A lone tyrosine stands out among the leucines, methionines and polar residues of a helical site on a DUF3077 domain-containing protein from Pseudomonas. That protein is our target, and our binder is a 94-residue minibinder. All structures and binding changes here are computed, and none is confirmed by measurement.

Target sequence: MVASENISEMTMKKLVPDPPVTDLTYQAAKSQATQVMDILSNTILQYLDAEAPDLRSTLLENMSTQTALLHALLAHIKAQEAQA

Starting binder sequence: SIAARFAEAIRRFGERHGQAEEVFDEETEEFIERAQELAEKILEAEDEEDLEEVKEELQELLEDMKEAFVESGNVAIIELYLLLHEYFAERLPD

Computed backbone of the complex, before any changes:
């Protein structure tokens, strides 16, 4: 008898850290991209209004982080579309 | 300046589109045209009133693009979104 090994319920109960972008489903990646686009829109508009150097630096760092994430999401979405 | 680099980034995007064989759908083409017009306004801006107009138009463009992506899922919108932000966030000095 070939029994399918059930995935351990203990594995299912572990707290799972946020998955890397490459593990997201197509739908989850699109949803996350929308969230990042919201963050980016708010961040750039705040940057254009910001005068304090510390605030401007913080906003640039956030934009850099979010654009890197959006680049990864874009590559993942395109890869999934190409496999369809 | 930051505005000059932003305008140049938009111009380069338009040039690559015009020279490439790839054709974007009508919606994405309209966003590209709006971004190019905004880049021209940024280059021509001389005072705070002009800059306020640019900020308002940027806000409207970004919101419209996000809503279009939510509805269509078109990845070309993400590419344009990244272009608009990348010159501000990663390559422009304070």
């Amino acid at each position: 008898m070939v029994a399918s090994e059930n995935i351990s319920e203990m594995t299912m109960k572990k707290l799972v850290p946020d998955p890397p972008v490459t593990d997201l489903t197509y739908q989850a990646a699109k949803s996350q991209a929308t969230q990042v686009m919201d963050i980016l829109s708010n961040t750039i508009l705040q940057y254009l209004d910001a005068e304090a150097p510390d605030l401007r630096s913080t906003l640039l760092e956030n934009m850099s982080t979010q654009t890197a994430l959006l680049h990864a999401l874009l590559a993942h979405i395109k890869a999934q579309e190409a496999q369809a | 300046s930051i505005a000059a680099r932003f305008a140049e980034a938009i111009r380069r995007f338009g040039e690559r589109h015009g020279q490439a064989e790839e054709v974007f759908d009508e919606e994405t083409e309209e966003f590209i045209e709006r971004a190019q017009e905004l880049a021209e306004k940024i280059l021509e801006a001389e005072d705070e009133e002009d800059l306020e107009e640019v900020k308002e138009e940027l806000q409207e463009l970004l919101e419209d693009m996000k809503e279009a992506f939510v509805e269509s899922g078109n990845v070309a919108i993400i590419e344009l979104y990244l272009l608009l932000h990348e010159y501000f966030a990663e390559r422009l000095p304070d």

The binder meets the target mainly through helices 3 and 4. Each variant swaps a few binder residues in the baseline, the best design so far, which stays in place unless a variant beats it.

## Variant 1: positions 82 and 88

Binding is evaluated for Leu82→Pro with Phe88→Met, which are predicted to hurt it badly. Pro82 still touches target Thr67, Leu70 and His71, and Met88 adds target Tyr47 to Ile44. However, proline lacks the backbone NH that a helix needs and may distort helix 4, where binder His85 loses its hold on target Leu40.

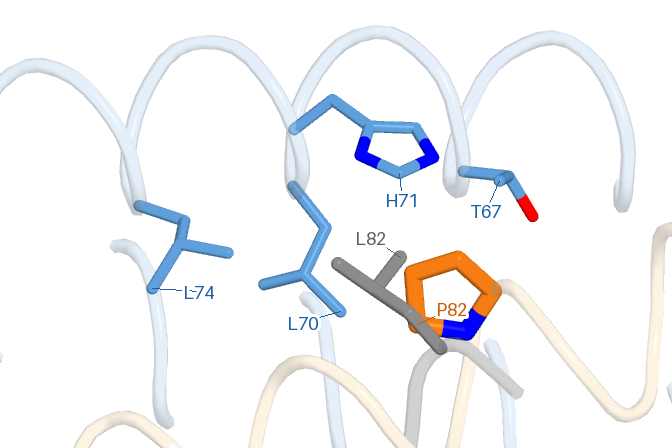
Leu82→Pro beside target Thr67, Leu70 and His71, with the old side chain gray, the new one orange and target residues blue. In every panel, a dashed line is a polar contact in that particular model; the discussion ignores those that don't recur across predictions.

## Variant 2: positions 79 and 86

Benchmarked against the baseline, Glu79→Ala with Glu86→Ala ranks far lower for predicted binding. In the baseline, Glu79 forms a salt bridge with target Lys78, and Glu86 hydrogen-bonds to target His71. Alanine can do neither, and no reliable placement emerges, suggesting that one or both acids help position helix 4.

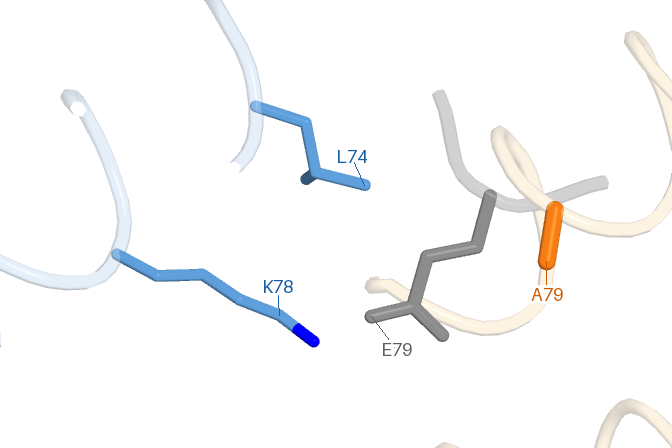
Glu79→Ala near target Leu74 and Lys78, with the variant laid onto the earlier pose.

## Variant 3: positions 81 and 82

In our computational screen, Tyr81→Ala with Leu82→Phe is predicted to weaken binding greatly. Tyr81 normally rests on target Met37 and Leu40, hydrogen-bonding to the Met37 backbone and to Ser41. Alanine gives up both ring and hydroxyl, while phenylalanine may crowd its own spot. The model finds no convincing complex.

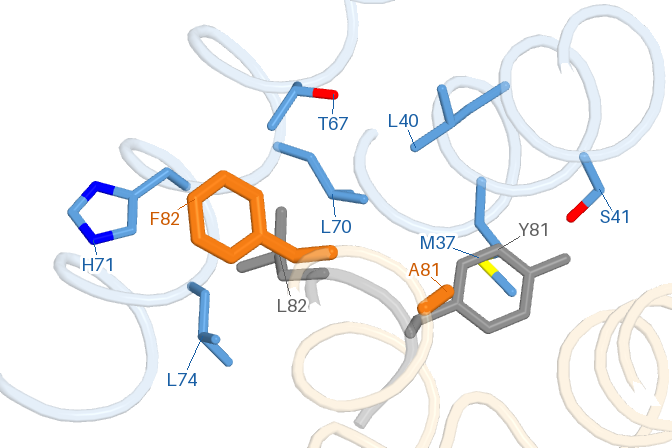
Tyr81→Ala and Leu82→Phe among target Met37, Leu40, Ser41, Leu70 and His71.

## Variant 4: positions 79 and 84

Evaluated together, Glu79→Met and Leu84→Glu hurt predicted binding severely. The binder docks differently, with Met79 against target Ile44 instead of Leu74 and Lys78. Position 84 makes no lasting target contact either way, so the cause could be the missing salt bridge or a new charge unsettling the binder's fold.

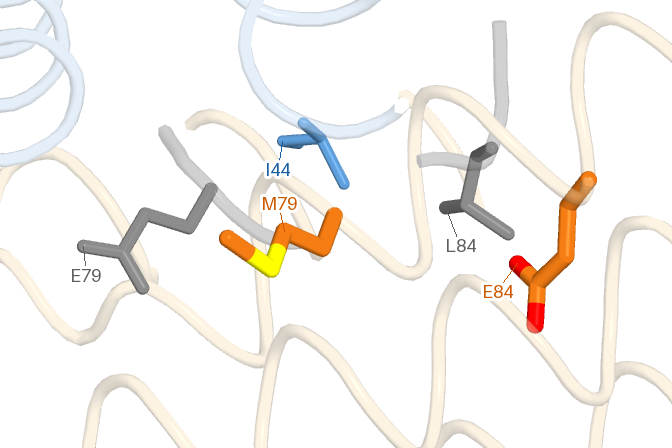
Glu79→Met and Leu84→Glu with target Ile44, the old binder laid onto the new pose.

## Variant 5: positions 66 and 88

Against the baseline, Lys66→Glu with Phe88→Val ranks lower for predicted binding. The salt bridge from Lys66 to target Asp38 becomes a close pairing of negative charges, and contact with target Thr34 goes. Val88 still reaches target Ile44, making the charge reversal the likelier cause.

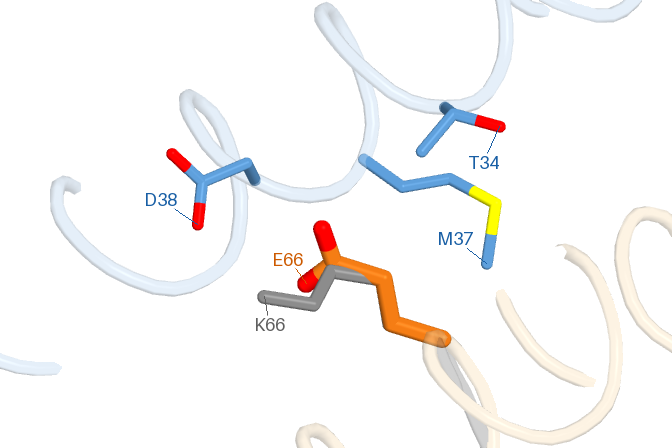
Lys66→Glu facing target Thr34, Met37 and Asp38.

## Variant 6: positions 55, 81 and 82

Our screen predicts that Lys55→Arg, Tyr81→Glu and Leu82→His together weaken binding sharply. No trustworthy pose results. Arginine preserves the charge that pairs with target Asp49, so suspicion falls on helix 4, where charged and polar groups replace side chains that cover target Met37, Leu40 and Leu70.

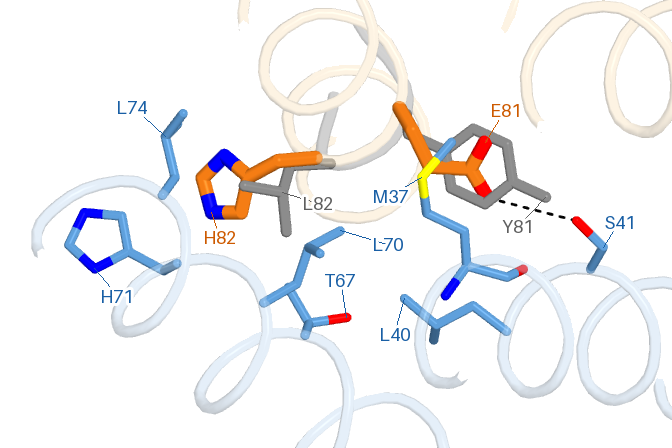
Tyr81→Glu and Leu82→His among target Met37, Leu40, Leu70 and His71.

## Variant 7: positions 82, 88 and 90

Binding is evaluated for Leu82→Thr, Phe88→Tyr and Glu90→Ser, which are predicted neither to help nor to hurt. Thr82 keeps only target His71, Tyr88 stays on target Ile44, and position 90 remains off the interface. New packing, including binder Leu92 on target Leu60, may offset the losses.

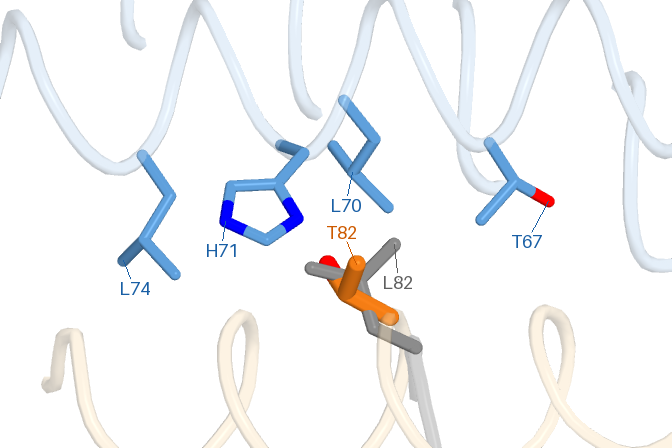
Leu82→Thr near target Thr67, Leu70 and His71.

## Variant 8: positions 63 and 89

Benchmarked against the baseline, Glu63→Gln with Ala89→Ile ranks higher for predicted binding. Ala89 only grazes target Leu60, whereas the larger isoleucine settles against target Met63 and Ser64, plausibly filling spare room. Gln63 brushes target Asp38, and removing a negative charge there may also help. Both swaps enter the baseline.

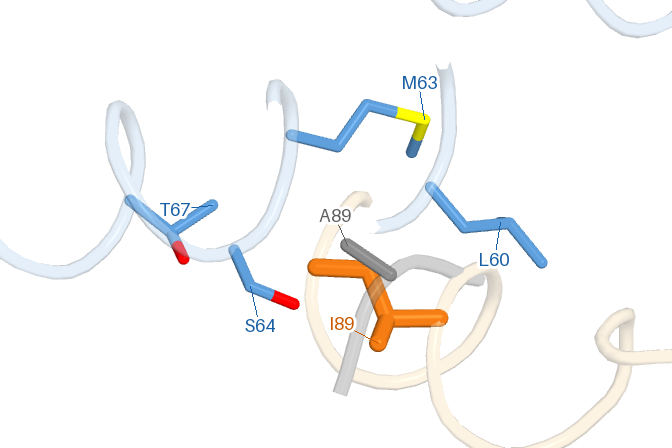
Ala89→Ile beside target Leu60, Met63, Ser64 and Thr67.

## Variant 9: positions 2 and 82

In our screen, Ile2→Phe with Leu82→Val is predicted to leave binding about unchanged. On helix 1, Phe2 keeps target Tyr47 and trades Arg56 for Leu48. The shorter Val82 lets go of target Thr67 but holds Leu70 and His71, while binder Tyr81 also reaches target Leu70. These exchanges appear to balance.

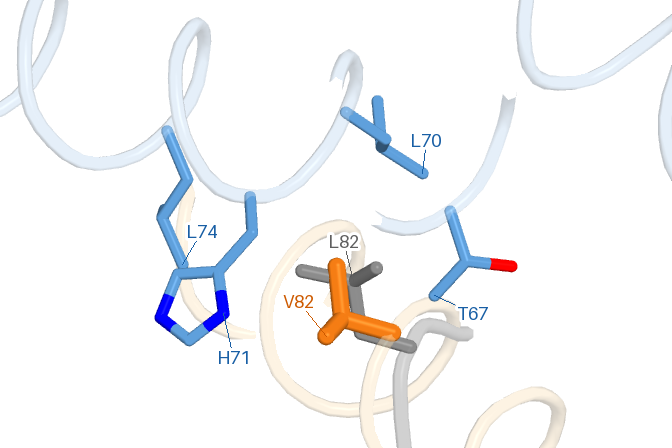
Leu82→Val beside target Thr67, Leu70 and His71.

## Variant 10: positions 66 and 81

On evaluation, Lys66→Met with Tyr81→Ile hurts predicted binding badly. Met66 touches target Asp38 but cannot form a salt bridge. Ile81 retains target Met37 but loses Leu40 and the backbone hydrogen bond. Nonpolar bulk alone seems a poor substitute for residues that combine packing with a polar tip.

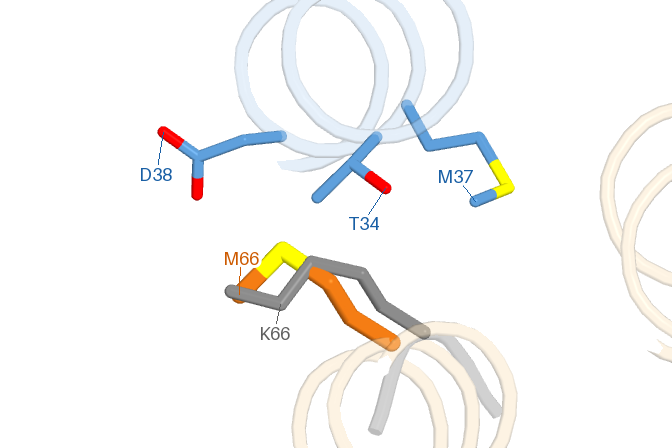
Lys66→Met next to target Thr34, Met37 and Asp38.

## Variant 11: positions 55 and 59

Compared with the baseline, Lys55→His with Gln59→Asn ranks far lower for predicted binding. Both helix 3 side chains shorten: His55 loses target Leu48 and the salt bridge to Asp49, and Asn59 scarcely reaches target Leu45. These losses may contribute, though neither swap is tested alone.

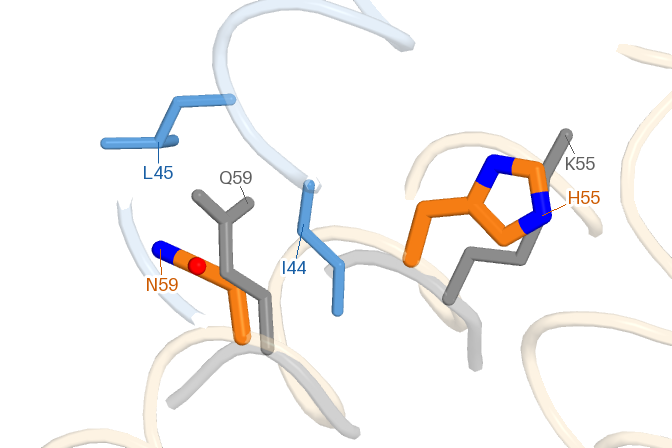
Lys55→His and Gln59→Asn near target Ile44 and Leu45, the old binder laid onto the new pose.

## Variant 12: positions 82 and 88

Our screen predicts that Leu82→Ile with Phe88→Tyr weakens binding. Ile82 exchanges target Thr67 for Leu74, and Tyr88 leaves target Ile44 for Tyr47 and Met63. The packing is rearranged more than lost, so the contacts offer no clear explanation.

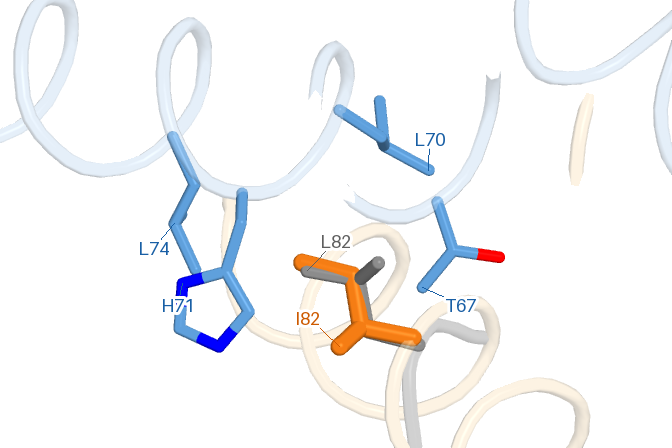
Leu82→Ile among target Thr67, Leu70, His71 and Leu74.

## Variant 13: positions 55, 79 and 82

Binding is evaluated for Lys55→Val, Glu79→Asp and Leu82→Val, which are predicted to hurt it greatly. Val55 packs against target Tyr47 and Leu48 without pairing with Asp49, and Val82 again drops target Thr67. Asp79 keeps the salt bridge to target Lys78, but binder Arg16 now lies near that like charge. Several small disturbances may add up.

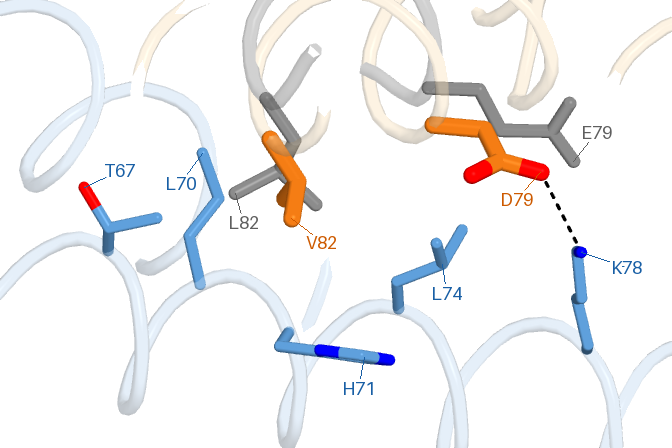
Glu79→Asp and Leu82→Val beside target Leu70, His71, Leu74 and Lys78.

## Variant 14: positions 62 and 69

Benchmarked against the baseline, Leu62→Asn with Phe69→Gln ranks lower for predicted binding. Asn62 gains a hydrogen bond to target Ser41, while Gln69 keeps target Met37 but loses Lys30. Polar groups must shed water to bind, and the new bonding probably fails to repay the lost hydrophobic cover.

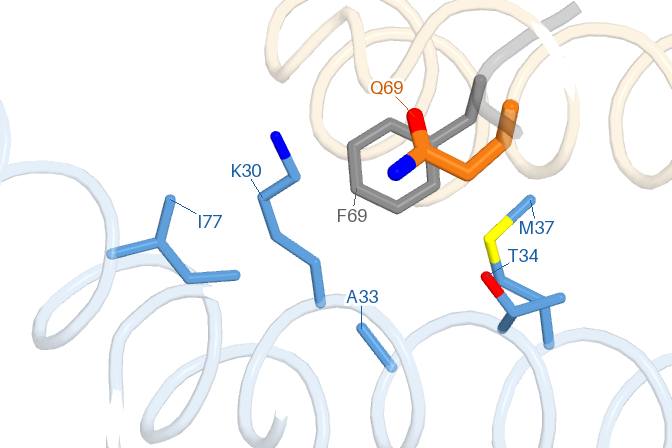
Phe69→Gln near target Lys30, Ala33 and Met37.

## Variant 15: positions 55 and 92

In our screen, Lys55→Pro with Leu92→Phe is predicted to leave binding much the same. Pro55 gives up the salt bridge to target Asp49, so that pair appears dispensable here. Loop residue 92 trades packing on target Tyr47 for a hydrogen bond through its own backbone, and a new bond from binder Gln63 to target Ser41 may compensate.

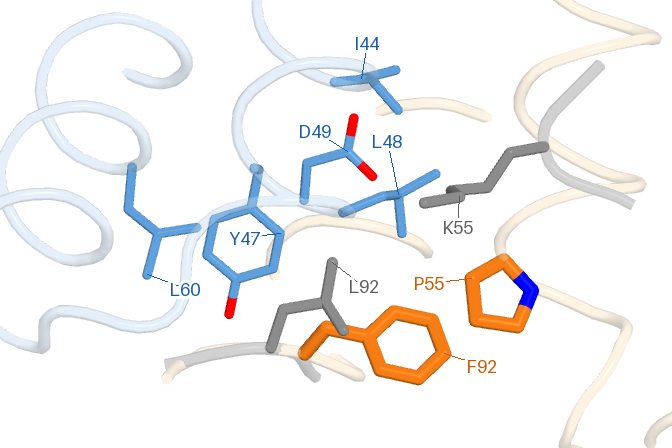
Lys55→Pro and Leu92→Phe around target Tyr47, Leu48, Asp49 and Leu60.

## Variant 16: positions 50, 59 and 82

Evaluated together, Asp50→Glu, Gln59→Ala and Leu82→Val help predicted binding. Position 50 stays off the interface, Ala59 still meets target Leu45, and Val82 holds target Leu70 and His71. Binder Phe6 gains target Ile44, and binder Tyr81 gains target Leu70 and shifts its hydrogen bond to Ser41. Smaller side chains may allow closer seating, although Val82 has also appeared in level and losing variants. All three swaps join the baseline.

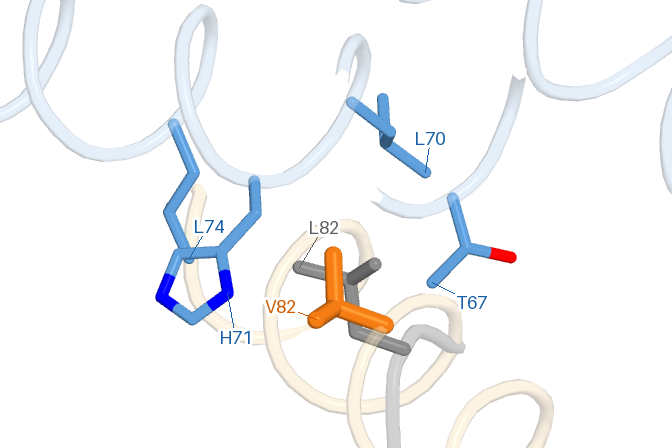
Leu82→Val facing target Thr67, Leu70 and His71.

## Variant 17: positions 59 and 92

Against the baseline, Ala59→Val with Leu92→Ala ranks lower for predicted binding. Both positions keep their partners, but alanine offers target Tyr47 and Leu60 less surface, and branched valine suits a helix less well. Binder Phe6 also slips off target Leu48, and binder Leu58 off target Leu45, hinting at a looser fit.

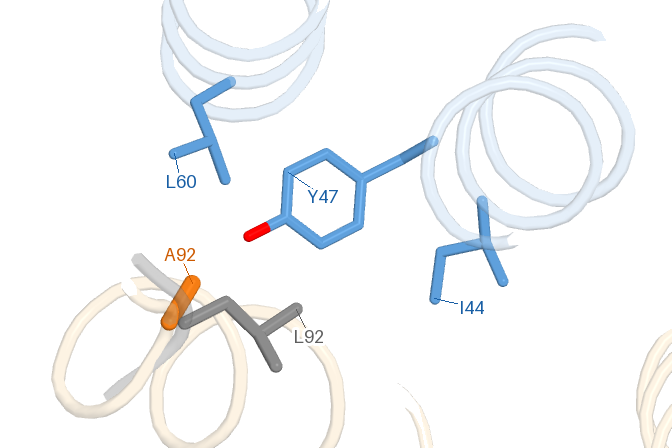
Leu92→Ala near target Ile44, Tyr47 and Leu60.

## Variant 18: positions 85 and 88

Our screen predicts that His85→Met with Phe88→Leu strengthens binding. Met85 keeps target Leu40 and Thr67 while releasing Met63, and Leu88 only skims target Ile44. Binder Tyr81 regains its hydrogen bond to the target Met37 backbone. Flexible, nonpolar methionine may suit this largely hydrophobic patch better than histidine, though the credit cannot be divided. Both swaps are kept.

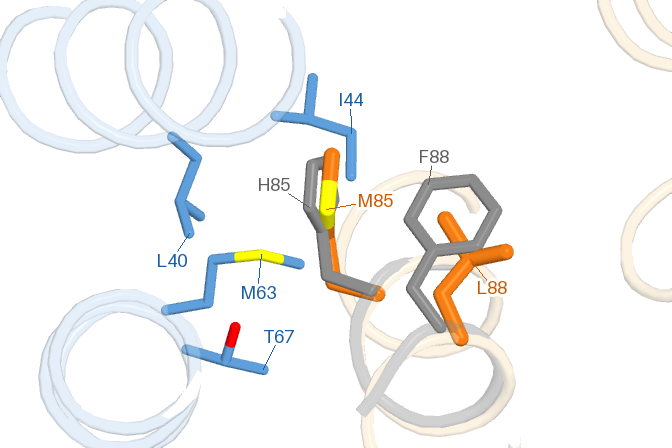
His85→Met and Phe88→Leu among target Leu40, Ile44, Met63 and Thr67.

## What the target wants

The best design overall is variant 18, predicted to bind far better than the start, with a confidently modelled interface. It carries Asp50→Glu, Gln59→Ala, Glu63→Gln, Leu82→Val, His85→Met, Phe88→Leu and Ala89→Ile.

Final binder sequence: SIAARFAEAIRRFGERHGQAEEVFDEETEEFIERAQELAEKILEAEDEEELEEVKEELAELLQDMKEAFVESGNVAIIELYVLLMEYLIERLPD

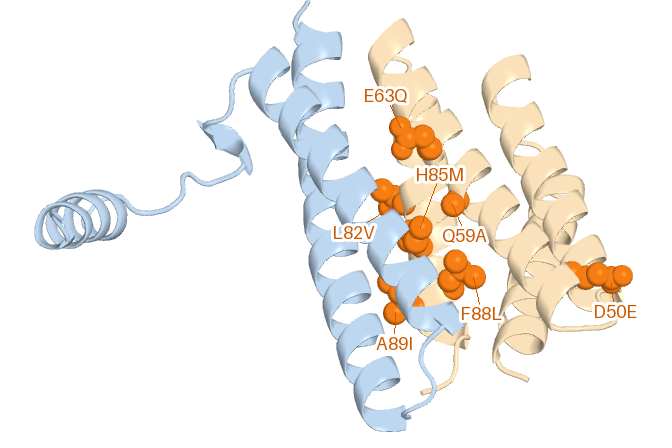
The final complex, with the target pale blue, the binder pale orange and side chains that differ from the start as orange spheres.

Because the swaps come in groups, each position's role is an inference. On binder helix 4, the predictions favor Tyr81, with its ring on target Met37 and Leu40 and its hydroxyl free to hydrogen-bond. They also favor a compact nonpolar residue at 82, methionine at 85 over target Leu40, and isoleucine at 89 against target Met63 and Ser64. On helix 3, they favor alanine at 59 and hydrophobic side chains at 62 and 69, with a sizeable one at 92 in the loop.

Around this packing, the predictions favor binder Lys66 opposite target Asp38, and binder Glu79 and Glu86 opposite target Lys78 and His71. They count against removing these charges, replacing Tyr81, putting proline at 82, or making 62 and 69 polar.